# A nanobody against a GCN5 family acetyltransferase

The starting design is a nanobody set against a GCN5 family acetyltransferase from Bacillales.

Target: MKIRMGTIEDVTSIAQVHVASWQTTYKGIISDDYLNNLSVESRLNNWNGVFQNPKPDHAVIVVENDDGAIVGFTHGGKCRSEQYNFDSEVYSIYLLKEYQGQGYGKALFSTLINHLKLHNYHSCMLWVLADNSAKAFYSSLGGKIFAEKDIQIGNDILKELAFGWDELV

Starting nanobody: EVQLVESGGGLVQPGGSLRLSCTASGMFTSDSTRGWYRQAPGNQRELAATISRRGRTKYADSVKGRFTISRDKNTVYLQMNSLKPEDTAVYYCHLEDFGSAPEDDQYWGQGTQVTVSS

Here is the predicted structure of the unmutated complex.
């Protein structure tokens, strides 16, 4: 496995992994109608925007398999909410299903956390759907639940939980 | 899924005015921050203006006093007055939504060209 900073040349692969990982991770949690209507082209446009507005303290980090294919990514930076007492945030972390449970997620998370530490961030938070089994993963990384909120995805109202790290290790 | 459609770009003489609009469609929360960014050839996208859910505005120093951002329901406007050649750029509307979908809470439009010809 190879972890590296993502570049604008990775946008198509990131968009494809984003959609594919959503369709497997959220099956049974988010409606099939919503998941089936996700668009790689829409994700490509949004990821182009991210790479065209780079911020040195933010990061898009990708993981490659042994064949050089991108199979996962993470995105993080400055905390977007002013409501909570954390200075950074993991915006997303996704893996293709067949690469889950093999240490790739921990490698992505650790690499992002190191980047945030190098840019003088001291704490971090993230949101995860309450019904997402990834809660156990974040707990195993030392995250602690500190908040919850309702969100609307399609026609459904779902619950999100916030995990926090008061100190970056 | 959120979609953003910009309009109102074009060619204008220095000192002129343009009004950009950006309509958001799809499902997003009321707790969204909207903005306009611009990108000149060879440069990164840079902030021009943002407006929060409660109407709090922020402006880049280079446009302060000349540009006004406003919002009405799903549409955000950028009134651009006293335009200068250095304002020439593609203007992108931006939406950051903290609750519609994980990681999909940042959205960009396709861009609209503003050209200020000296």
């Amino acid at each position: 496995m190879k972890i590296r900073m993502g570049t604008i040349e990775d946008v198509t692969s990131i968009a494809q992994v984003h959609v594919a990982s959503w369709q497997t991770t959220y099956k049974g949690i988010i409606s099939d109608d919503y998941l089936n209507n996700l668009s790689v082209e829409s994700r490509l446009n949004n990821w182009n925007g991210v790479f065209q507005n780079p911020k040195p303290d933010h990061a898009v980090i990708v993981v490659e398999n042994d064949d050089g294919a991108i199979v996962g990514f993470t995105h993080g930076g400055k905390c977007r909410s002013e409501q909570y007492n954390f200075d950074s945030e993991v915006y997303s972390i996704y893996l293709l299903k067949e690469y889950q449970g093999q240490g790739y997620g921990k490698a992505l998370f650790s690499t992002l956390i190191n980047h945030l530490k190098l840019h003088n961030y001291h704490s971090c938070m993230l949101w995860v759907l309450a019904d997402n089994s990834a809660k156990a993963f974040y707990s195993s990384l030392g995250g602690k639940i500190f908040a919850e909120k309702d969100i609307q995805i399609g026609n459904d109202i779902l619950k999100e939980l916030a995990f926090g790290w008061d100190e970056l290790v | 899924e959120v979609q953003l459609v910009e309009s109102g770009g074009g060619l204008v003489q220095p000192g002129g005015s343009l009004r950009l609009s950006c309509t958001a469609s799809g499902m997003f929360t009321s707790d969204s921050t909207r903005g306009w960014y611009r990108q000149a050839p060879g440069n990164q996208r840079e902030l021009a203006a943002t407006i929060s859910r409660r109407g709090r505005t922020k402006y880049a120093d280079s446009v302060k006093g000349r540009f006004t951002i406003s919002r009405d329901k799903n549409t955000v406007y950028l009134q651009m007055n006293s335009l200068k050649p250095e304002d020439t750029a593609v203007y992108y509307c931006h939406l950051e939504d903290f609750g519609s979908a994980p990681e999909d809470d940042q959205y960009w439009g396709q861009g609209t060209q503003v050209t200020v010809s000296s």

Numbering runs sequentially along each chain, not by an antibody scheme. The nanobody's framework lies along the target's S42 to P54 stretch, while its CDR3 loop reaches target W22, Y26, V50 and R80. All structures and binding outcomes here come from computation, not experiment. Each trial swaps nanobody residues in the working design, the best so far, and is ranked against it.

## The middle of CDR3

Trial 1 is G99F, at a glycine that grazes target K149 and I151. It ranks far lower, with no reliable pose. The loop may need glycine's small size or backbone freedom.

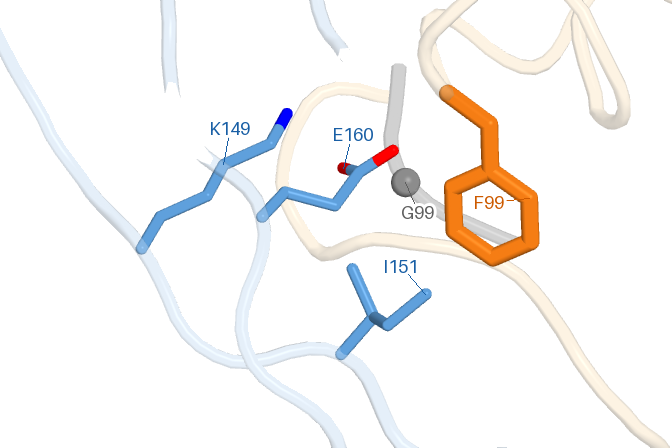
G99F near target K149, I151 and E160, with the old side chain gray, the new one orange and target residues blue. Each close-up shows one of several predicted models, with close polar atoms joined by dashes; the discussion ignores those that don't recur across predictions.

In trial 2, P102E replaces a proline resting on target W22 and Y26. The ranking holds about level, so proline stays. Glutamate keeps the Y26 contact, reaches target V128 and L129, and hydrogen-bonds to W22, Y26, Y94, L129 and N132. The cost of burying a charge may cancel those bonds.

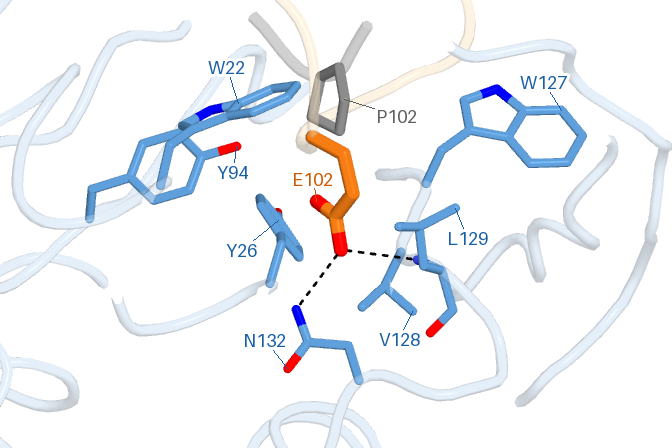
P102E among target W22, Y26, Y94, L129 and N132.

Trial 3, S100L, changes a serine with no consistent target contact. The variant ranks far lower and cannot be placed confidently. Contacts do not explain this, though leucine might crowd the loop.

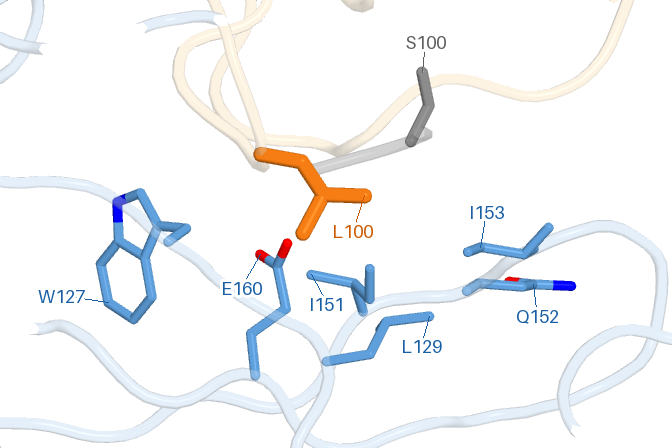
S100L, overlaid on the earlier pose, near target W127, I151 and E160.

## CDR3 near target R80

Trial 4 makes Q106E, where glutamine leans on target V50. It ranks higher and becomes the working design. Glutamate only brushes target N46, V50, K55 and R80, so attraction to the nearby positive charges is a tentative explanation.

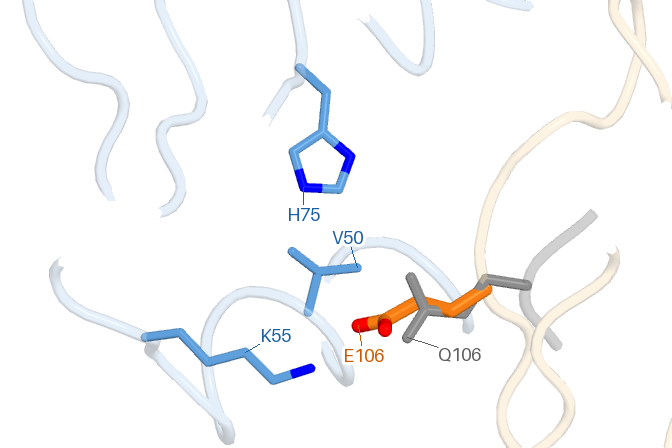
Q106E beside target V50, K55 and H75.

Trial 5 combines G99S, D105N and Y107H. The G99 backbone hydrogen-bonds to target K149, D105 skims target R80, and Y107 skims target R43 and N46. Together the swaps rank far lower, leaving no dependable pose. Losing glycine is a suspect, but no swap is isolated.

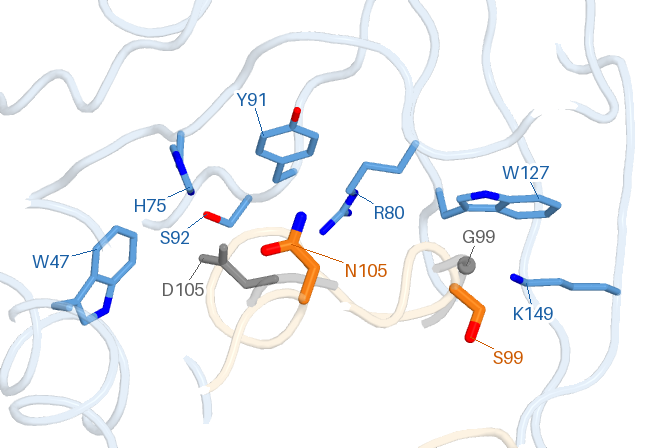
G99S and D105N, overlaid on the earlier pose, near target H75, R80 and K149.

D104V, in trial 6, replaces an aspartate salt-bridged to target R80. The result ranks lower. Valine lies against target H18 and R43 instead, and probably cannot make up for the lost polar pairing.

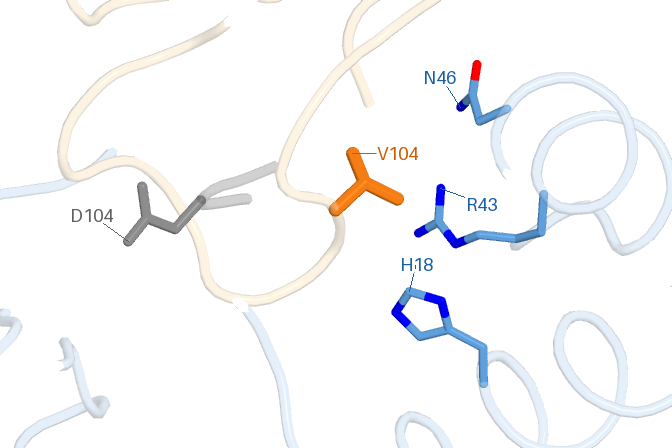
D104V near target H18, R43 and N46, with the old nanobody overlaid on the new pose.

Trial 7 is D105L, at an aspartate that hardly reaches target R80. This ranks far higher and is carried forward. Leucine packs against target H75, R80 and Y91. Nanobody E1 gains a salt bridge to target R43, E103 a backbone hydrogen bond to target H18, and D104 contact with target W47, although P102 leaves target L129. In this setting, filling the site seems to help seat the loop.

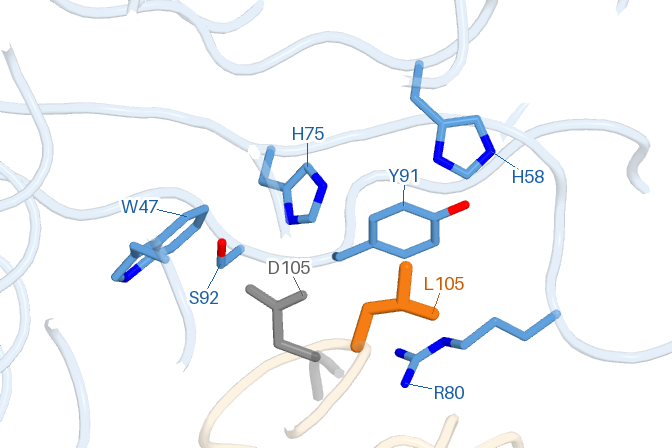
D105L among target W47, H75, R80 and Y91.

Trial 8, L105V, shortens that leucine lying on target H75, R80 and Y91. The rank barely moves, and leucine remains. Valine keeps R80 and Y91, suggesting that this side chain need not reach H75.

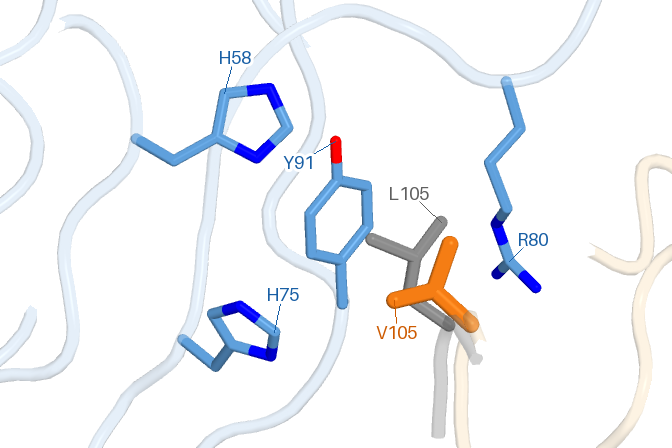
L105V beside target H75, R80 and Y91.

In trial 9, D104P replaces an aspartate now resting on target W47 and hydrogen-bonding to H75 and S92. It ranks far lower. Proline merely grazes target R80, and nanobody E103 loses its bond to target H18. Proline cannot reproduce aspartate's side-chain bonds and may also distort the loop.

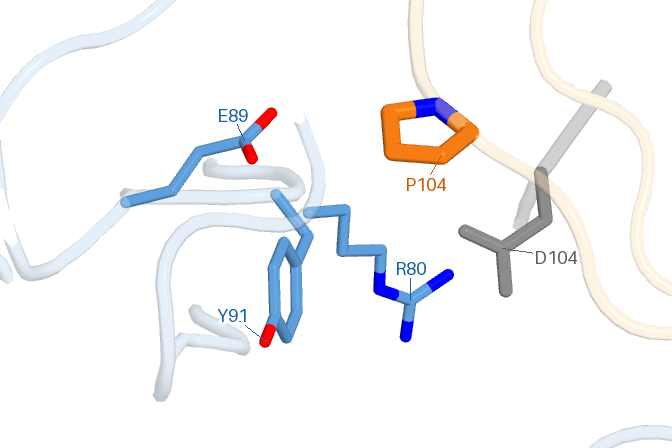
D104P near target R80, E89 and Y91, with the old nanobody overlaid on the new pose.

## Around target W22 and I151

Trial 10 is P102K. Proline here contacts target W22, I151 and I153, and its backbone bonds to Y94. The swap ranks lower. Lysine retains only I151, while nanobody D104 shifts from target W47 and H75 to R43 and N46. A positive charge seems poorly suited to this largely hydrophobic pocket.

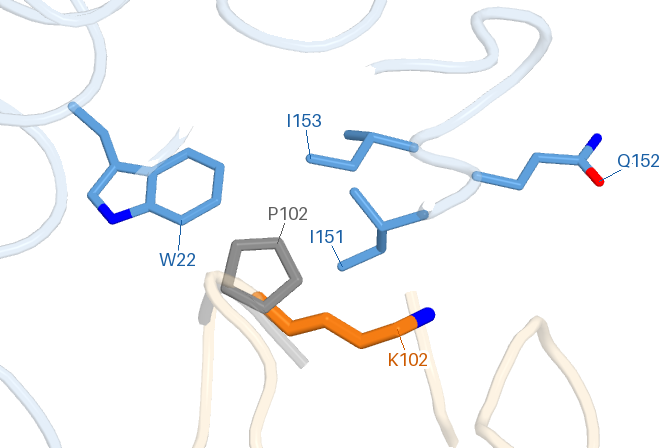
P102K beside target W22, I151 and I153.

Trial 11, P102L, starts from the same proline against target W22, I151 and I153. Leucine ranks higher and joins the working design. It keeps those contacts and adds target Y26, I30 and L129, while nanobody A101 settles against target V128, L129 and E160. Fuller nonpolar packing probably outweighs what nanobody F98 loses at target R80 and E103 loses at target H18 and W22.

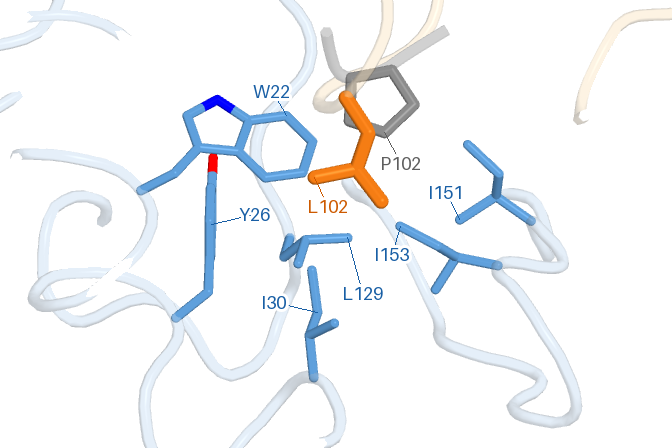
P102L among target W22, Y26, I30, L129, I151 and I153.

## Across CDR3 and into CDR1

Trial 12 makes F98Y, at a ring just brushing target R80. The ranking is essentially unchanged, so phenylalanine stays. Tyrosine only skims target R80 and S81, its hydroxyl apparently finding no firm partner.

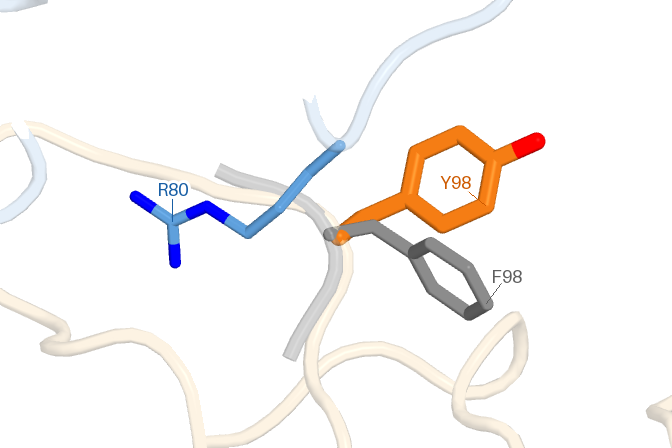
F98Y beside target R80.

Trial 13 joins G99Q, L102Y and L105S. Beforehand, the G99 backbone bonds to target K149, L102 fills the W22 pocket, and L105 lies on target H75, R80 and Y91. The combination ranks far lower. Glutamine still bonds to K149, but tyrosine retains only W22 and serine only Y91. Thinner packing and the loss of glycine could both contribute.

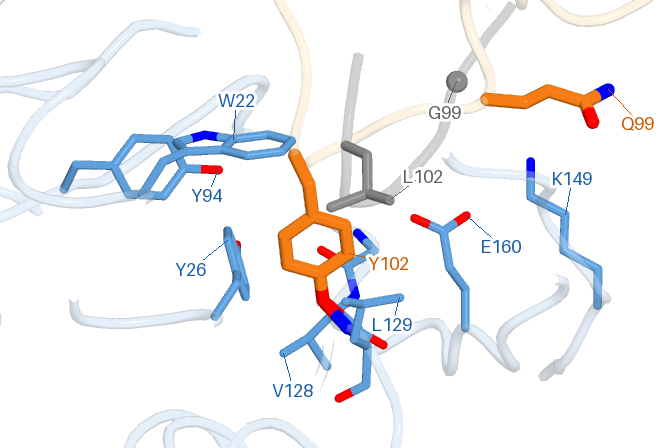
L102Y and G99Q near target W22, Y26, L129 and K149.

Trial 14 brings E103R, D104E and L105T. The E103 and D104 backbones bond to target R80, D104 also engages target W47 and H75, and L105 rests on target H75, R80 and Y91. This set ranks lower. Arginine touches target I151 but sits near the like-charged K149, glutamate pairs with target R43, and threonine keeps R80 and Y91. Repulsion and lost backbone bonds are plausible causes that cannot be separated here.

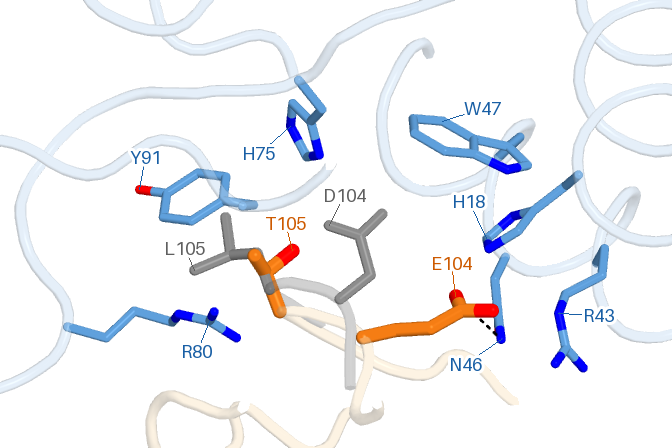
D104E and L105T near target R43, H75, R80 and Y91.

G99H is trial 15, again at the glycine whose backbone bonds to target K149. It ranks far lower. That bond survives, but nanobody A101 loses target E160 and E103 loses target R80. As with phenylalanine, a side chain here seems to disturb the loop.

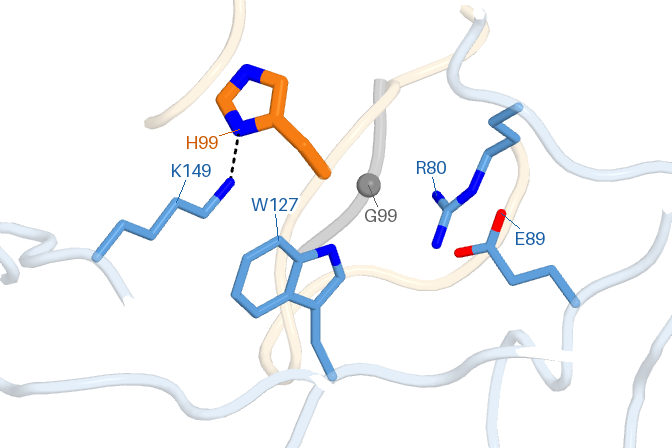
G99H near target R80, W127 and K149.

Trial 16 combines F28I in CDR1 with D97P and F98Y. F28 has no lasting target contact, and D97 and F98 only graze target R80. The trio ranks higher, and all three are kept. Isoleucine meets target I151, proline still skims R80, and tyrosine hydrogen-bonds to target S81 and the backbone of E82 and Q83. Nanobody D104 trades target W47 for bonds to H18, W22 and Y94, while M27 leaves target Q152 and A101 leaves target E160. Since F98Y alone made little difference, proline may position the tyrosine, but no single swap can be credited.

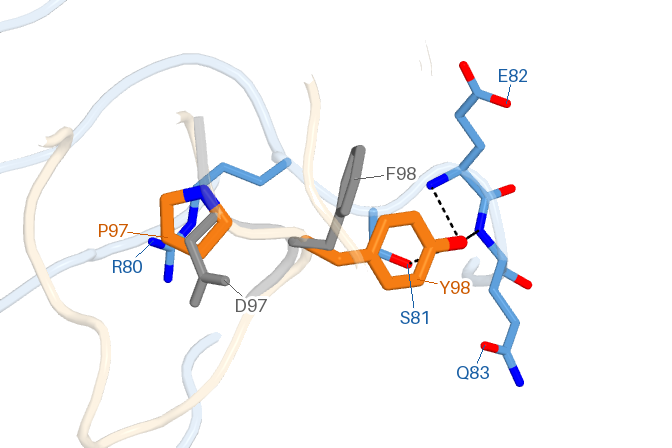
F98Y and D97P near target R80, S81, E82 and Q83.

Trial 17, L105D, returns aspartate where leucine now lies on target N46 and W47. It ranks about the same, and leucine is retained. Aspartate hydrogen-bonds to target H75 and S92, touches Y91, and bonds through its backbone to R80. Nanobody D104 gains target R43 and N46, while E1, I28 and E103 lose contacts. Leucine's earlier advantage therefore seems to depend on the surrounding loop.

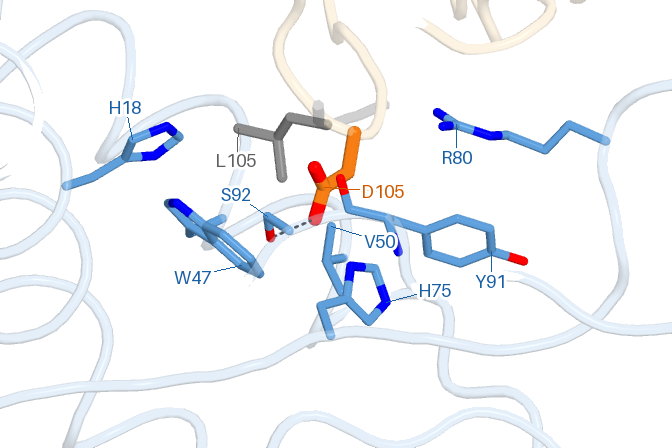
L105D among target W47, H75, R80, Y91 and S92.

## What the target wants

The best design comes from trial 16 and carries F28I, D97P, F98Y, P102L, D105L and Q106E. It ranks far higher than the start, with a confidently predicted interface.

Final nanobody: EVQLVESGGGLVQPGGSLRLSCTASGMITSDSTRGWYRQAPGNQRELAATISRRGRTKYADSVKGRFTISRDKNTVYLQMNSLKPEDTAVYYCHLEPYGSALEDLEYWGQGTQVTVSS

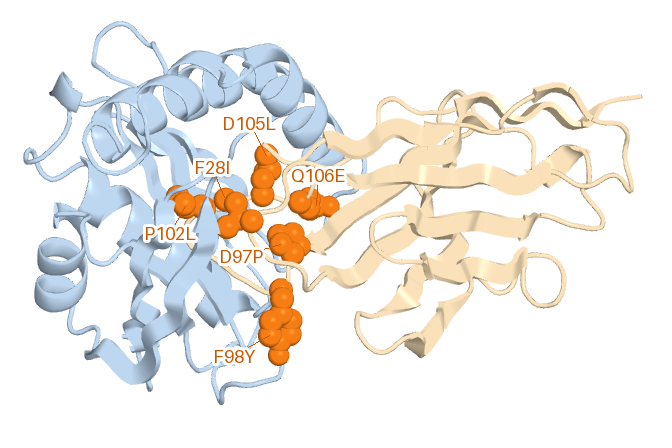
The final complex, with the target pale blue, the nanobody pale orange and changed side chains as orange spheres.

The predictions favor a CDR3 that places leucine at 102 in the target's hydrophobic pocket of W22, Y26, I30, L129, I151 and I153. They favor aspartate at 104, finally bonded to target H18, W22 and Y94, and glutamate at 106, finally paired with target K55. Position 105 is more tolerant: leucine serves well, but valine matches it in one setting and aspartate in another. Tyrosine at 98 reaches the target's S81 to Q83 loop and is favored in company with nanobody P97 and I28. The unchanged framework, including E1, R45 and W108, holds the target's S42 to P54 stretch.

The predictions argue for keeping glycine at 99 and serine at 100, and for avoiding bulky replacements there, lysine at 102, and valine or proline at 104.